User: The target is an AHH domain-containing protein from a Polyangiaceae bacterium: MKKALENSVFKFKRKAGESTHHIVPIESNVEGAERCRKLLDKLKLNIDEEYNGVFLPMYKNSPNPGGAIVHATLDNPVYYKKVLDSLRKATSQADAIRRLRRIRETLLDGTFYHANL

The starting design is a 70-residue minibinder: QSFSRSEVYADVKERALKTARKAGKAEKAWEAVELAVRELREHPNVRFSKAELHAATDELEREVNEILAQ

In silico complex, binder last:
Amino acid sequence: MKKALENSVFKFKRKAGESTHHIVPIESNVEGAERCRKLLDKLKLNIDEEYNGVFLPMYKNSPNPGGAIVHATLDNPVYYKKVLDSLRKATSQADAIRRLRRIRETLLDGTFYHANL
Amino acid sequence: QSFSRSEVYADVKERALKTARKAGKAEKAWEAVELAVRELREHPNVRFSKAELHAATDELEREVNEILAQ
């Protein structure tokens, strides 16, 4: 994931104290996570592509000048439901990628839980 | 040397829409929107509020949808 983000056309750079976050997770067993993975598979999206990734502060005490959502808080059913509800609206594979990138934007600016996705 | 937020937004938007019109694929047109919004968010000289960035994203998405519908 790190190389995918750094080598993308967006050229993301990992900052101090940041972790690599999969928007739809590879291995979480928390409620909603498997449904998100199944939806990516149905849409023929690769879970390791840049559109499913973001650099986030790892912990609440990590440097966070942009006010991003903290990585360690995201493995929960409320998060996965909001991700799933957005991706369910996709009208095409390209639209699903757009929605993942919009989710990334709201994670980076801290508005995810209140954003209209 | 001082640029207004409206001047910066107009420049970034014009370049993004030009790229989207030339893109040939919906996926590439959407990349142009995300790159534009990131440029606004990370701009060295002017600051956009979160509300302004969301409104810009919504506007750019509407205009790219119109381009793709043609």
């Amino acid at each position: 994931m790190k190389k995918a983000l750094e080598n993308s056309v967006f050229k993301f750079k990992r900052k101090a104290g940041e972790s690599t976050h999969h928007i739809v997770p590879i291995e979480s067993n928390v409620e909603g996570a498997e449904r998100c993975r199944k939806l990516l598979d149905k849409l023929k999206l690769n879970i390791d592509e840049e559109y499913n990734g973001v650099f986030l502060p790892m912990y609440k005490n990590s440097p966070n000048p942009g006010g991003a959502i903290v990585h360690a808080t995201l493995d929960n059913p409320v998060y996965y439901k909001k991700v799933l509800d957005s991706l369910r609206k996709a009208t095409s594979q390209a639209d699903a990628i757009r929605r993942l990138r919009r989710i990334r934007e709201t994670l980076l600016d801290g508005t995810f839980y209140h954003a209209n996705l | 040397q001082s640029f207004s937020r409206s001047e910066v937004y107009a420049d970034v938007k014009e370049r993004a829409l030009k790229t989207a019109r030339k893109a040939g694929k919906a996926e590439k047109a959407w990349e142009a929107v995300e790159l534009a919004v990131r440029e606004l968010r990370e701009h060295p000289n002017v600051r956009f509020s979160k509300a302004e960035l969301h409104a810009a994203t919504d506007e750019l998405e509407r205009e790219v949808n119109e381009i793709l519908a043609q």

Where do they meet?

Model: The binder's second and third helices lie against a helical stretch of the target that presents Ala94, Arg98, Arg101, Arg102, Glu105, Asp109 and Thr111. Beside this highly charged surface, a target loop offers hydrophobic Val9, Phe10 and Phe12. Every structure and outcome here is computed, with nothing measured.

User: What does the binder swap Thr57Lys do?

Model: Thr57Lys ranks lower than the start. The threonine, on helix 3, rests against target Arg102, and with lysine the binder cannot be placed reliably. A positive charge beside that arginine probably causes repulsion.

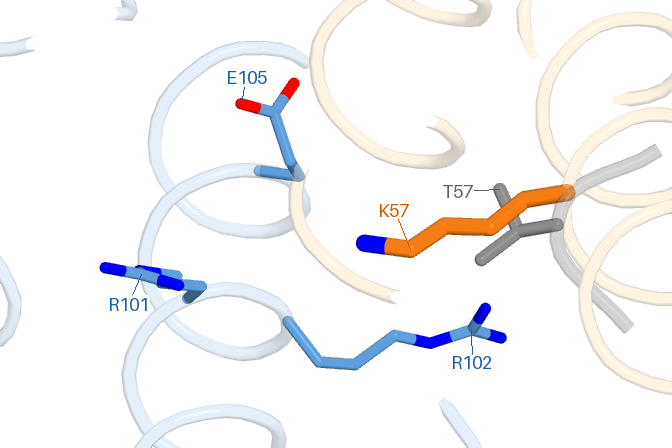
Thr57Lys is shown with the old side chain gray, the new one orange, and target Arg101, Arg102 and Glu105 blue. In every panel, a dashed line is a polar contact in that particular model; only those that persist from model to model count as bonds in the text.

User: And Glu34Asp + Lys50His?

Model: This pair is computed to be unfavorable. Binder Glu34 forms salt bridges with target Arg101 and Arg104, while binder Lys50 hydrogen-bonds to the backbone of target Asp109. The candidate's own contacts are uncertain, and neither swap can be blamed alone.

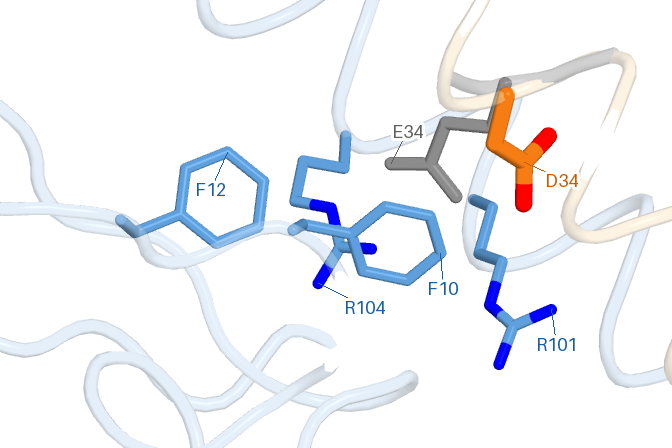
Glu34Asp is overlaid on the earlier pose near target Phe10, Arg101 and Arg104.

User: How does Glu27Arg fare?

Model: Its predicted effect is negative. Glu27, on helix 2, only grazes target Ala94, Ile97 and Arg101, yet the arginine version finds no dependable docking position. Reversing the charge near Arg101 may be the cause.

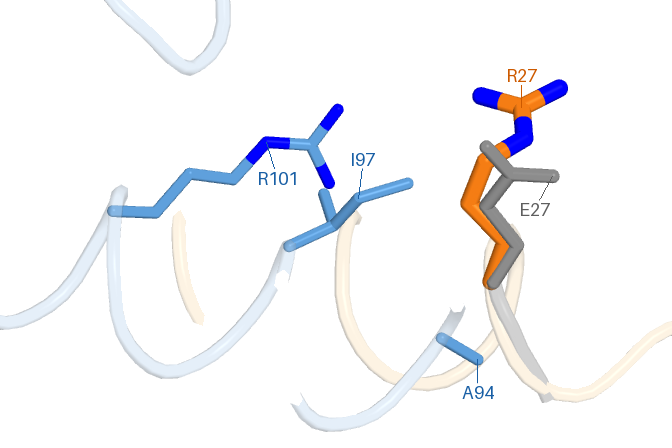
Glu27Arg is overlaid on the earlier pose beside target Ala94, Ile97 and Arg101.

User: What about Glu34Tyr + Arg41Tyr?

Model: That candidate is predicted to be damaging. Neutral rings cannot reproduce the salt bridges of binder Glu34, or the one between binder Arg41 and target Glu105. Lost pairing or added bulk could matter, but the modelled complex is too uncertain to tell.

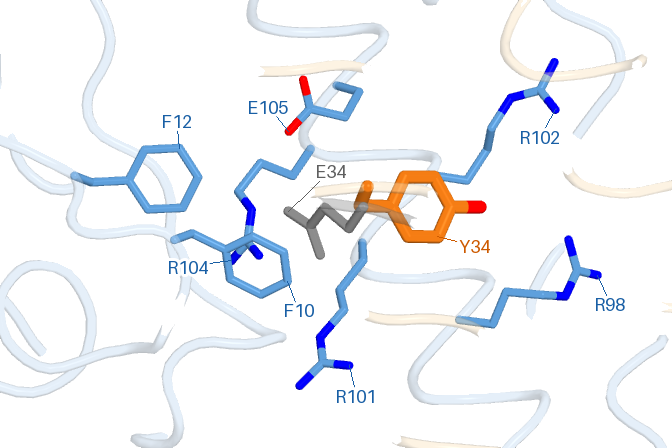
Glu34Tyr appears among target Phe10, Arg101, Arg104 and Glu105.

User: Glu27Pro + Glu34Asn?

Model: Together they rank below the start, with no clear binding arrangement. Both remove an acid near target Arg101. Proline also lacks the backbone hydrogen used in helical bonding, so it may disturb helix 2.

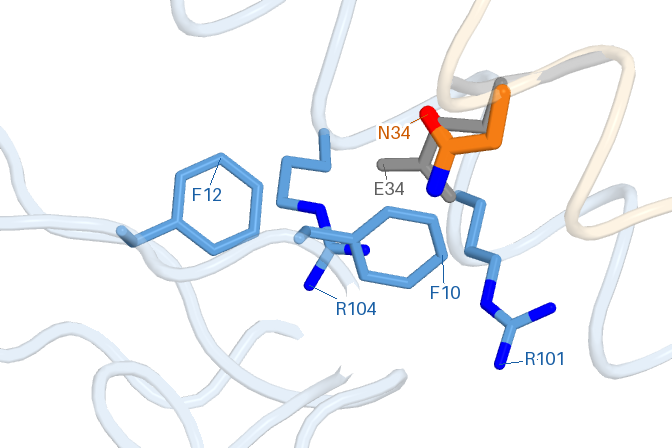
Glu34Asn is superimposed on the earlier pose near target Phe10, Arg101 and Arg104.

User: What happens with Glu27Phe + His54Tyr?

Model: The pair is predicted to be deleterious, so the start remains the running best. Binder His54 hydrogen-bonds to target Asp109 and Thr111, and the longer tyrosine may not fit that geometry. No trustworthy placement emerges, and the phenylalanine could contribute too.

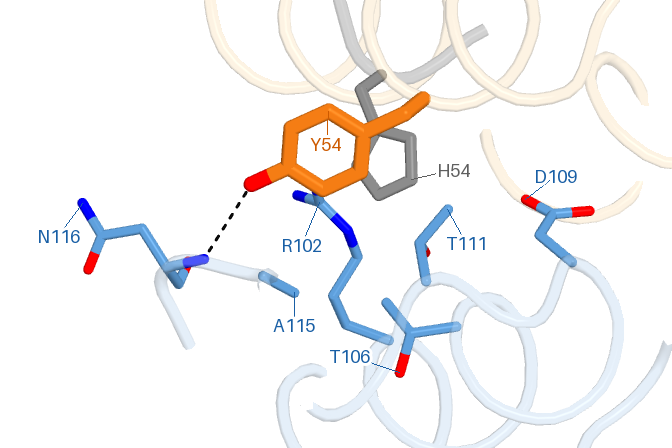
His54Tyr is shown with target Arg102, Asp109, Thr111 and Ala115.

User: And Glu31Gln + Leu35Ile?

Model: These swaps are computed to be unfavorable. Binder Glu31 pairs with target Arg101, and binder Leu35 lies against target Val9 and Phe10. Glutamine drops the charge and isoleucine branches closer to the backbone, either of which might explain why the docking becomes uncertain.

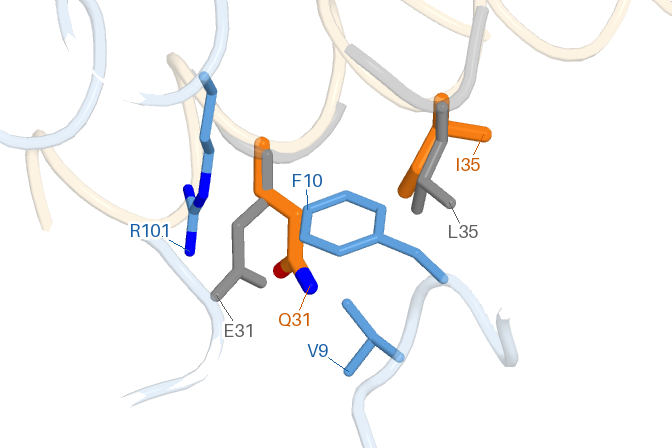
Glu31Gln + Leu35Ile is overlaid on the earlier pose by target Val9, Phe10 and Arg101.

User: What does Gly24Glu do?

Model: Gly24Glu ranks far higher and becomes the running best. This binder loop position makes no lasting target contact before or after, although binder Glu31 gains packing against target Val9. The glutamate might restrain the loop or complement the site's arginines from a distance, but the contacts do not explain so large a gain.

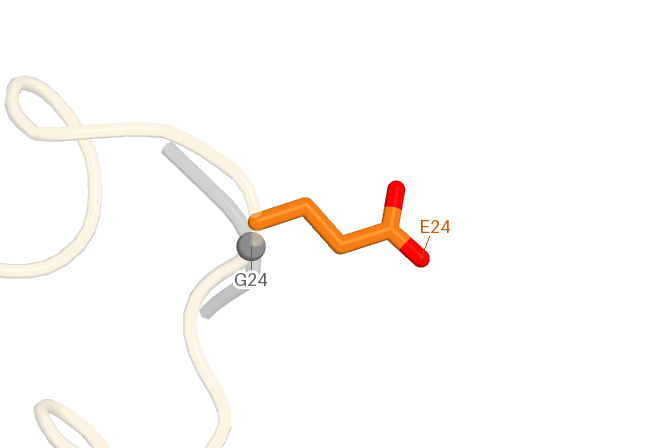
Gly24Glu is shown with no target residue close enough to draw.

User: How about Trp30Tyr?

Model: Trp30Tyr is predicted to be beneficial and is carried forward with Glu24. On helix 2, both rings sit against target Ala94 and Arg98. The smaller, more polar tyrosine may suit this partly charged patch, though the unchanged partners leave the reason open.

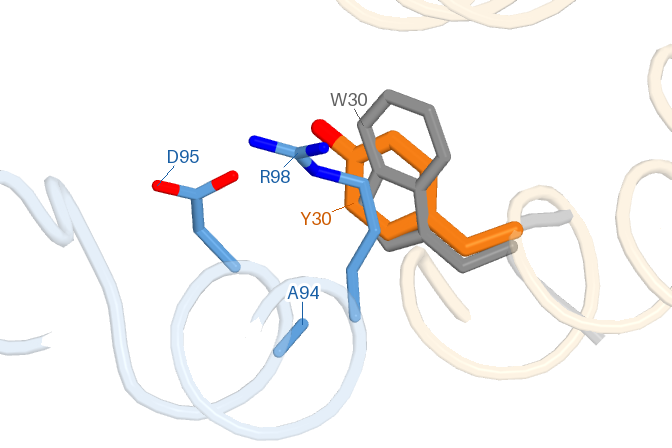
Trp30Tyr appears beside target Ala94, Asp95 and Arg98.

User: Glu31Lys?

Model: The predicted effect is strongly negative. In the running best, binder Glu31 touches target Val9 and Phe10, whereas the lysine candidate has no reliable fit. Target Arg101 is nearby, making charge repulsion plausible.

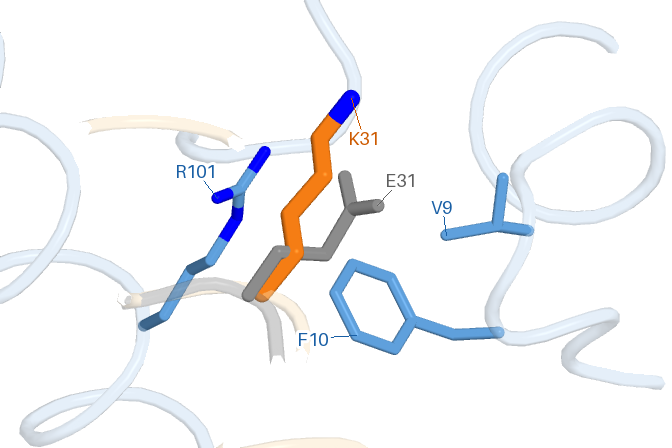
Glu31Lys is drawn with target Val9, Phe10 and Arg101.

User: What about Thr57Lys + Asp58Lys?

Model: This candidate ranks far lower. Binder Thr57 leans on target Arg102, and binder Asp58 forms a salt bridge with it. Two lysines would remove that bridge and crowd the arginine with like charge, which probably accounts for the lack of a convincing complex.

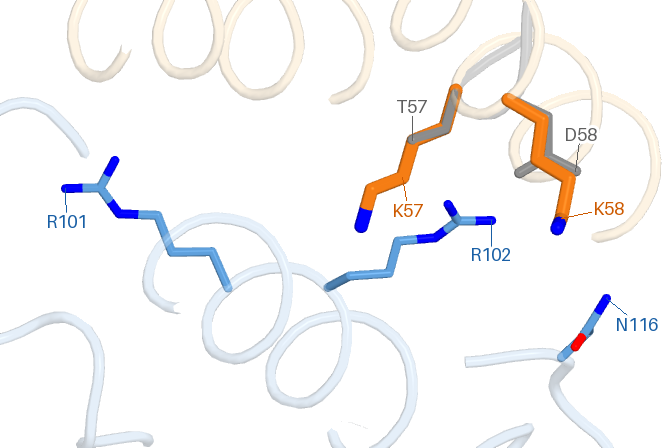
Thr57Lys + Asp58Lys is overlaid on the earlier pose near target Arg101, Arg102 and Asn116.

User: And Tyr30Glu + Glu61Asp?

Model: The combination is predicted to be severely damaging. It removes the binder's ring from target Ala94 and Arg98, and shortens the acid that bridges target Arg98 and Arg102. Lost packing or lost reach could each leave the binder without a settled position.

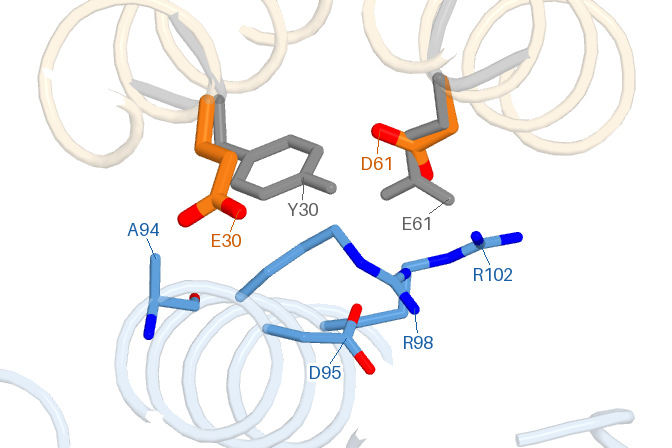
Tyr30Glu + Glu61Asp is superimposed on the earlier pose by target Ala94, Arg98 and Arg102.

User: How does Ala26Phe + Glu61Trp compare?

Model: It is computed to be highly unfavorable, and its contacts are unresolved. Binder Ala26 just brushes target Ala94, where phenylalanine might crowd. Tryptophan could lie against an arginine, but cannot replace the salt bridges of binder Glu61.

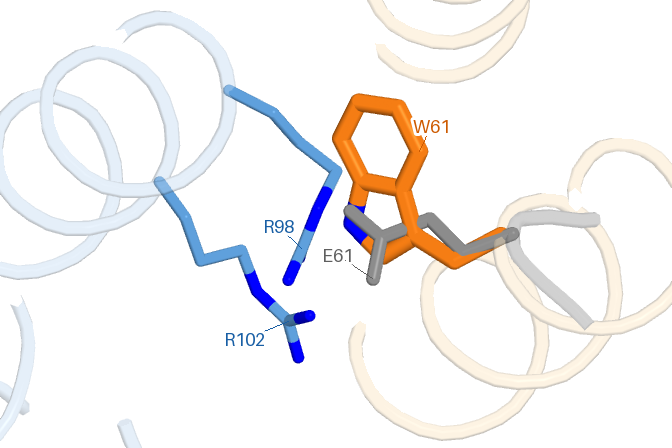
Glu61Trp is overlaid on the earlier pose beside target Arg98 and Arg102.

User: Tyr30Asp + His54Asn?

Model: These rank far below the running best, with no credible docking. Aspartate offers little of the packing surface of binder Tyr30. Binder His54 now hydrogen-bonds to target Arg102, Asp109 and Thr111, a network asparagine may be too short to span. The two effects cannot be separated.

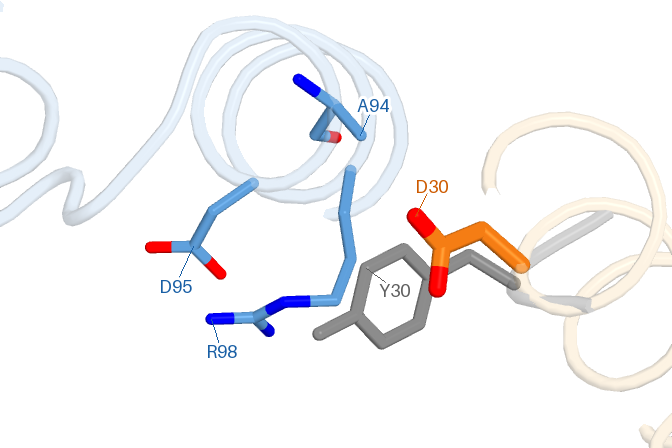
Tyr30Asp is laid onto the earlier pose near target Ala94, Asp95 and Arg98.

User: What does Glu61Phe do alone?

Model: Glu61Phe is predicted to be strongly deleterious. The salt bridges to target Arg98 and Arg102 become impossible, and the binder's placement turns uncertain. As a single swap, it suggests that these arginines need an opposing charge more than a ring to lie against.

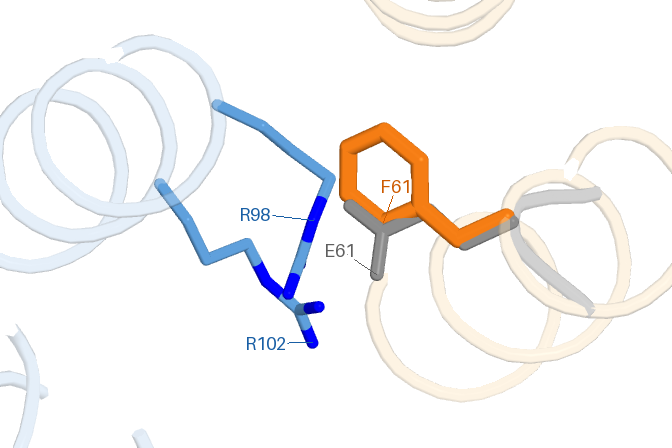
Glu61Phe is superimposed on the earlier pose with target Arg98 and Arg102.

User: And Glu31Ser + Glu34Arg?

Model: Their predicted effect is sharply negative, and no dependable interface forms. Serine offers less surface to target Val9 and Phe10. Binder Glu34 pairs with target Arg104 and rests on Phe10 and Arg101, though it also lies near the like-charged target Glu105. An arginine there may be repelled by the basic neighbors.

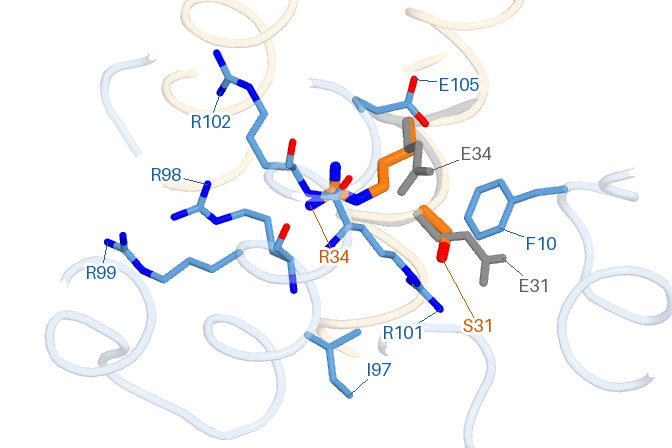
Glu31Ser + Glu34Arg is overlaid on the earlier pose among target Phe10, Arg101 and Glu105.

User: What about Glu31Asp + Leu35Ser?

Model: That pair ranks much lower. Binder Glu31 contacts target Val9 and Phe10, and binder Leu35 also meets Phe10. The new contacts are uncertain, but short polar side chains would probably cover this hydrophobic loop poorly.

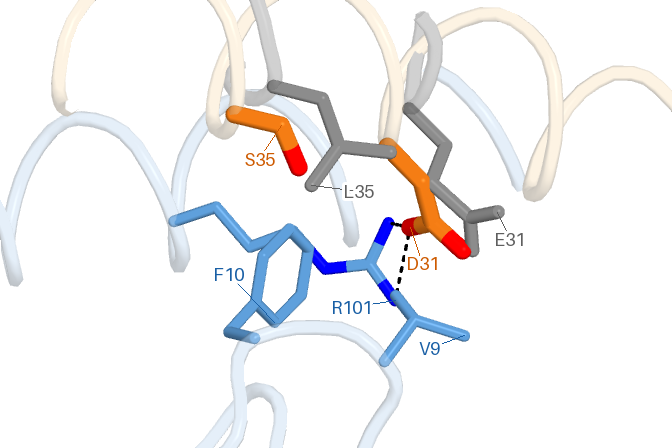
Glu31Asp + Leu35Ser appears with target Val9, Phe10 and Arg101.

User: How does Glu34Gly + Thr57His fare?

Model: It is predicted to be advantageous and becomes the running best. Binder Gly34 only skims target Phe10, giving up the bridge to Arg104 but also removing an acid from beside target Glu105. Binder His57 keeps the packing against target Arg102 and adds a hydrogen bond to it. Meanwhile, binder His54 loses its bond to that arginine, and binder Glu31 leaves Phe10. Relieved repulsion, the histidine's fit, or both may outweigh the losses.

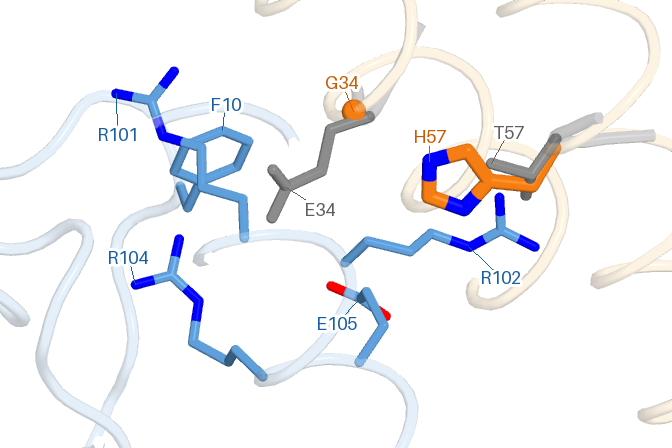
Glu34Gly + Thr57His is shown with target Phe10, Arg102, Arg104 and Glu105.

User: And Arg38Gln + Lys50Pro?

Model: This candidate is computed to be favorable, and both swaps are kept. Binder Gln38 preserves the arginine's packing and backbone hydrogen bond with target Phe10, but not its bond to Val9. On helix 3, Pro50 rests on target Thr111 in place of the lysine's contacts with Asp109.

Elsewhere, binder Val37, Arg41 and His54 gain packing against target Glu105, Leu108 and Ala115, respectively, while binder His57 loses its hydrogen bond to Arg102. The helices may be seated more snugly, though neither swap can take sole credit.

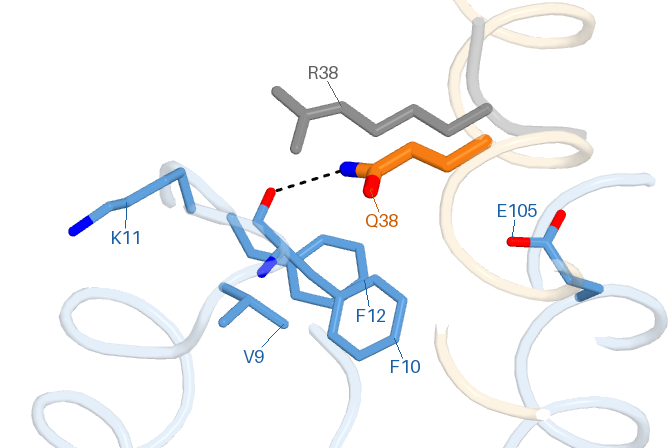
Arg38Gln is drawn beside target Val9, Phe10, Phe12 and Glu105.

User: Which design is best overall?

Model: The one carrying Gly24Glu + Trp30Tyr + Glu34Gly + Arg38Gln + Lys50Pro + Thr57His ranks far higher than the start, with a confidently predicted interface.

Its sequence is: QSFSRSEVYADVKERALKTARKAEKAEKAYEAVGLAVQELREHPNVRFSPAELHAAHDELEREVNEILAQ

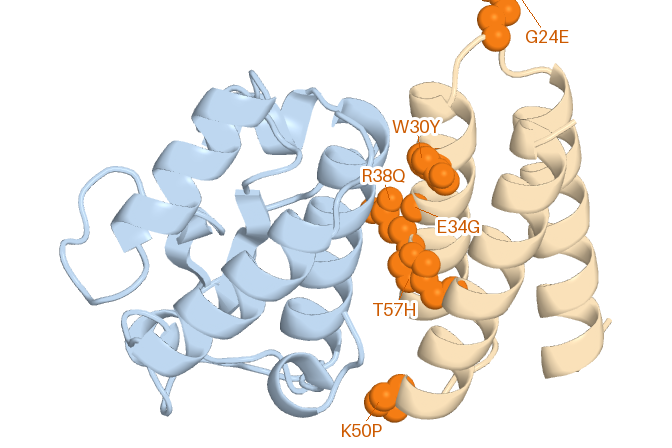
The whole final complex shows the target in pale blue and the binder in pale orange, with side chains that differ from the start as orange spheres.

User: What does this target want from a binder?

Model: The predictions favor acids on helix 3 facing the target's arginines: binder Glu61 for Arg98 and Arg102, and binder Asp58 for Arg102. The evidence is most direct for Glu61. On the same helix, the preferred design uses His54 to hydrogen-bond with target Asp109 and Thr111, while His57 and Pro50 supply packing.

On helix 2, they favor an aromatic at position 30, preferably tyrosine, against target Ala94 and Arg98. Binder Glu31 and Leu35 cover the hydrophobic loop, Gln38 hydrogen-bonds to its backbone, and Arg41 pairs with target Glu105. Glutamate at binder loop position 24 is strongly favored despite lacking steady contact, while the salt bridge from position 34 is dispensable, at least with glycine there and histidine at 57.

The predictions argue against positive charge at binder positions 27, 31 and 57, and against an aromatic at 61. Less certainly, since those swaps come in pairs, they also disfavor short polar side chains at 30 and 35 and replacing His54.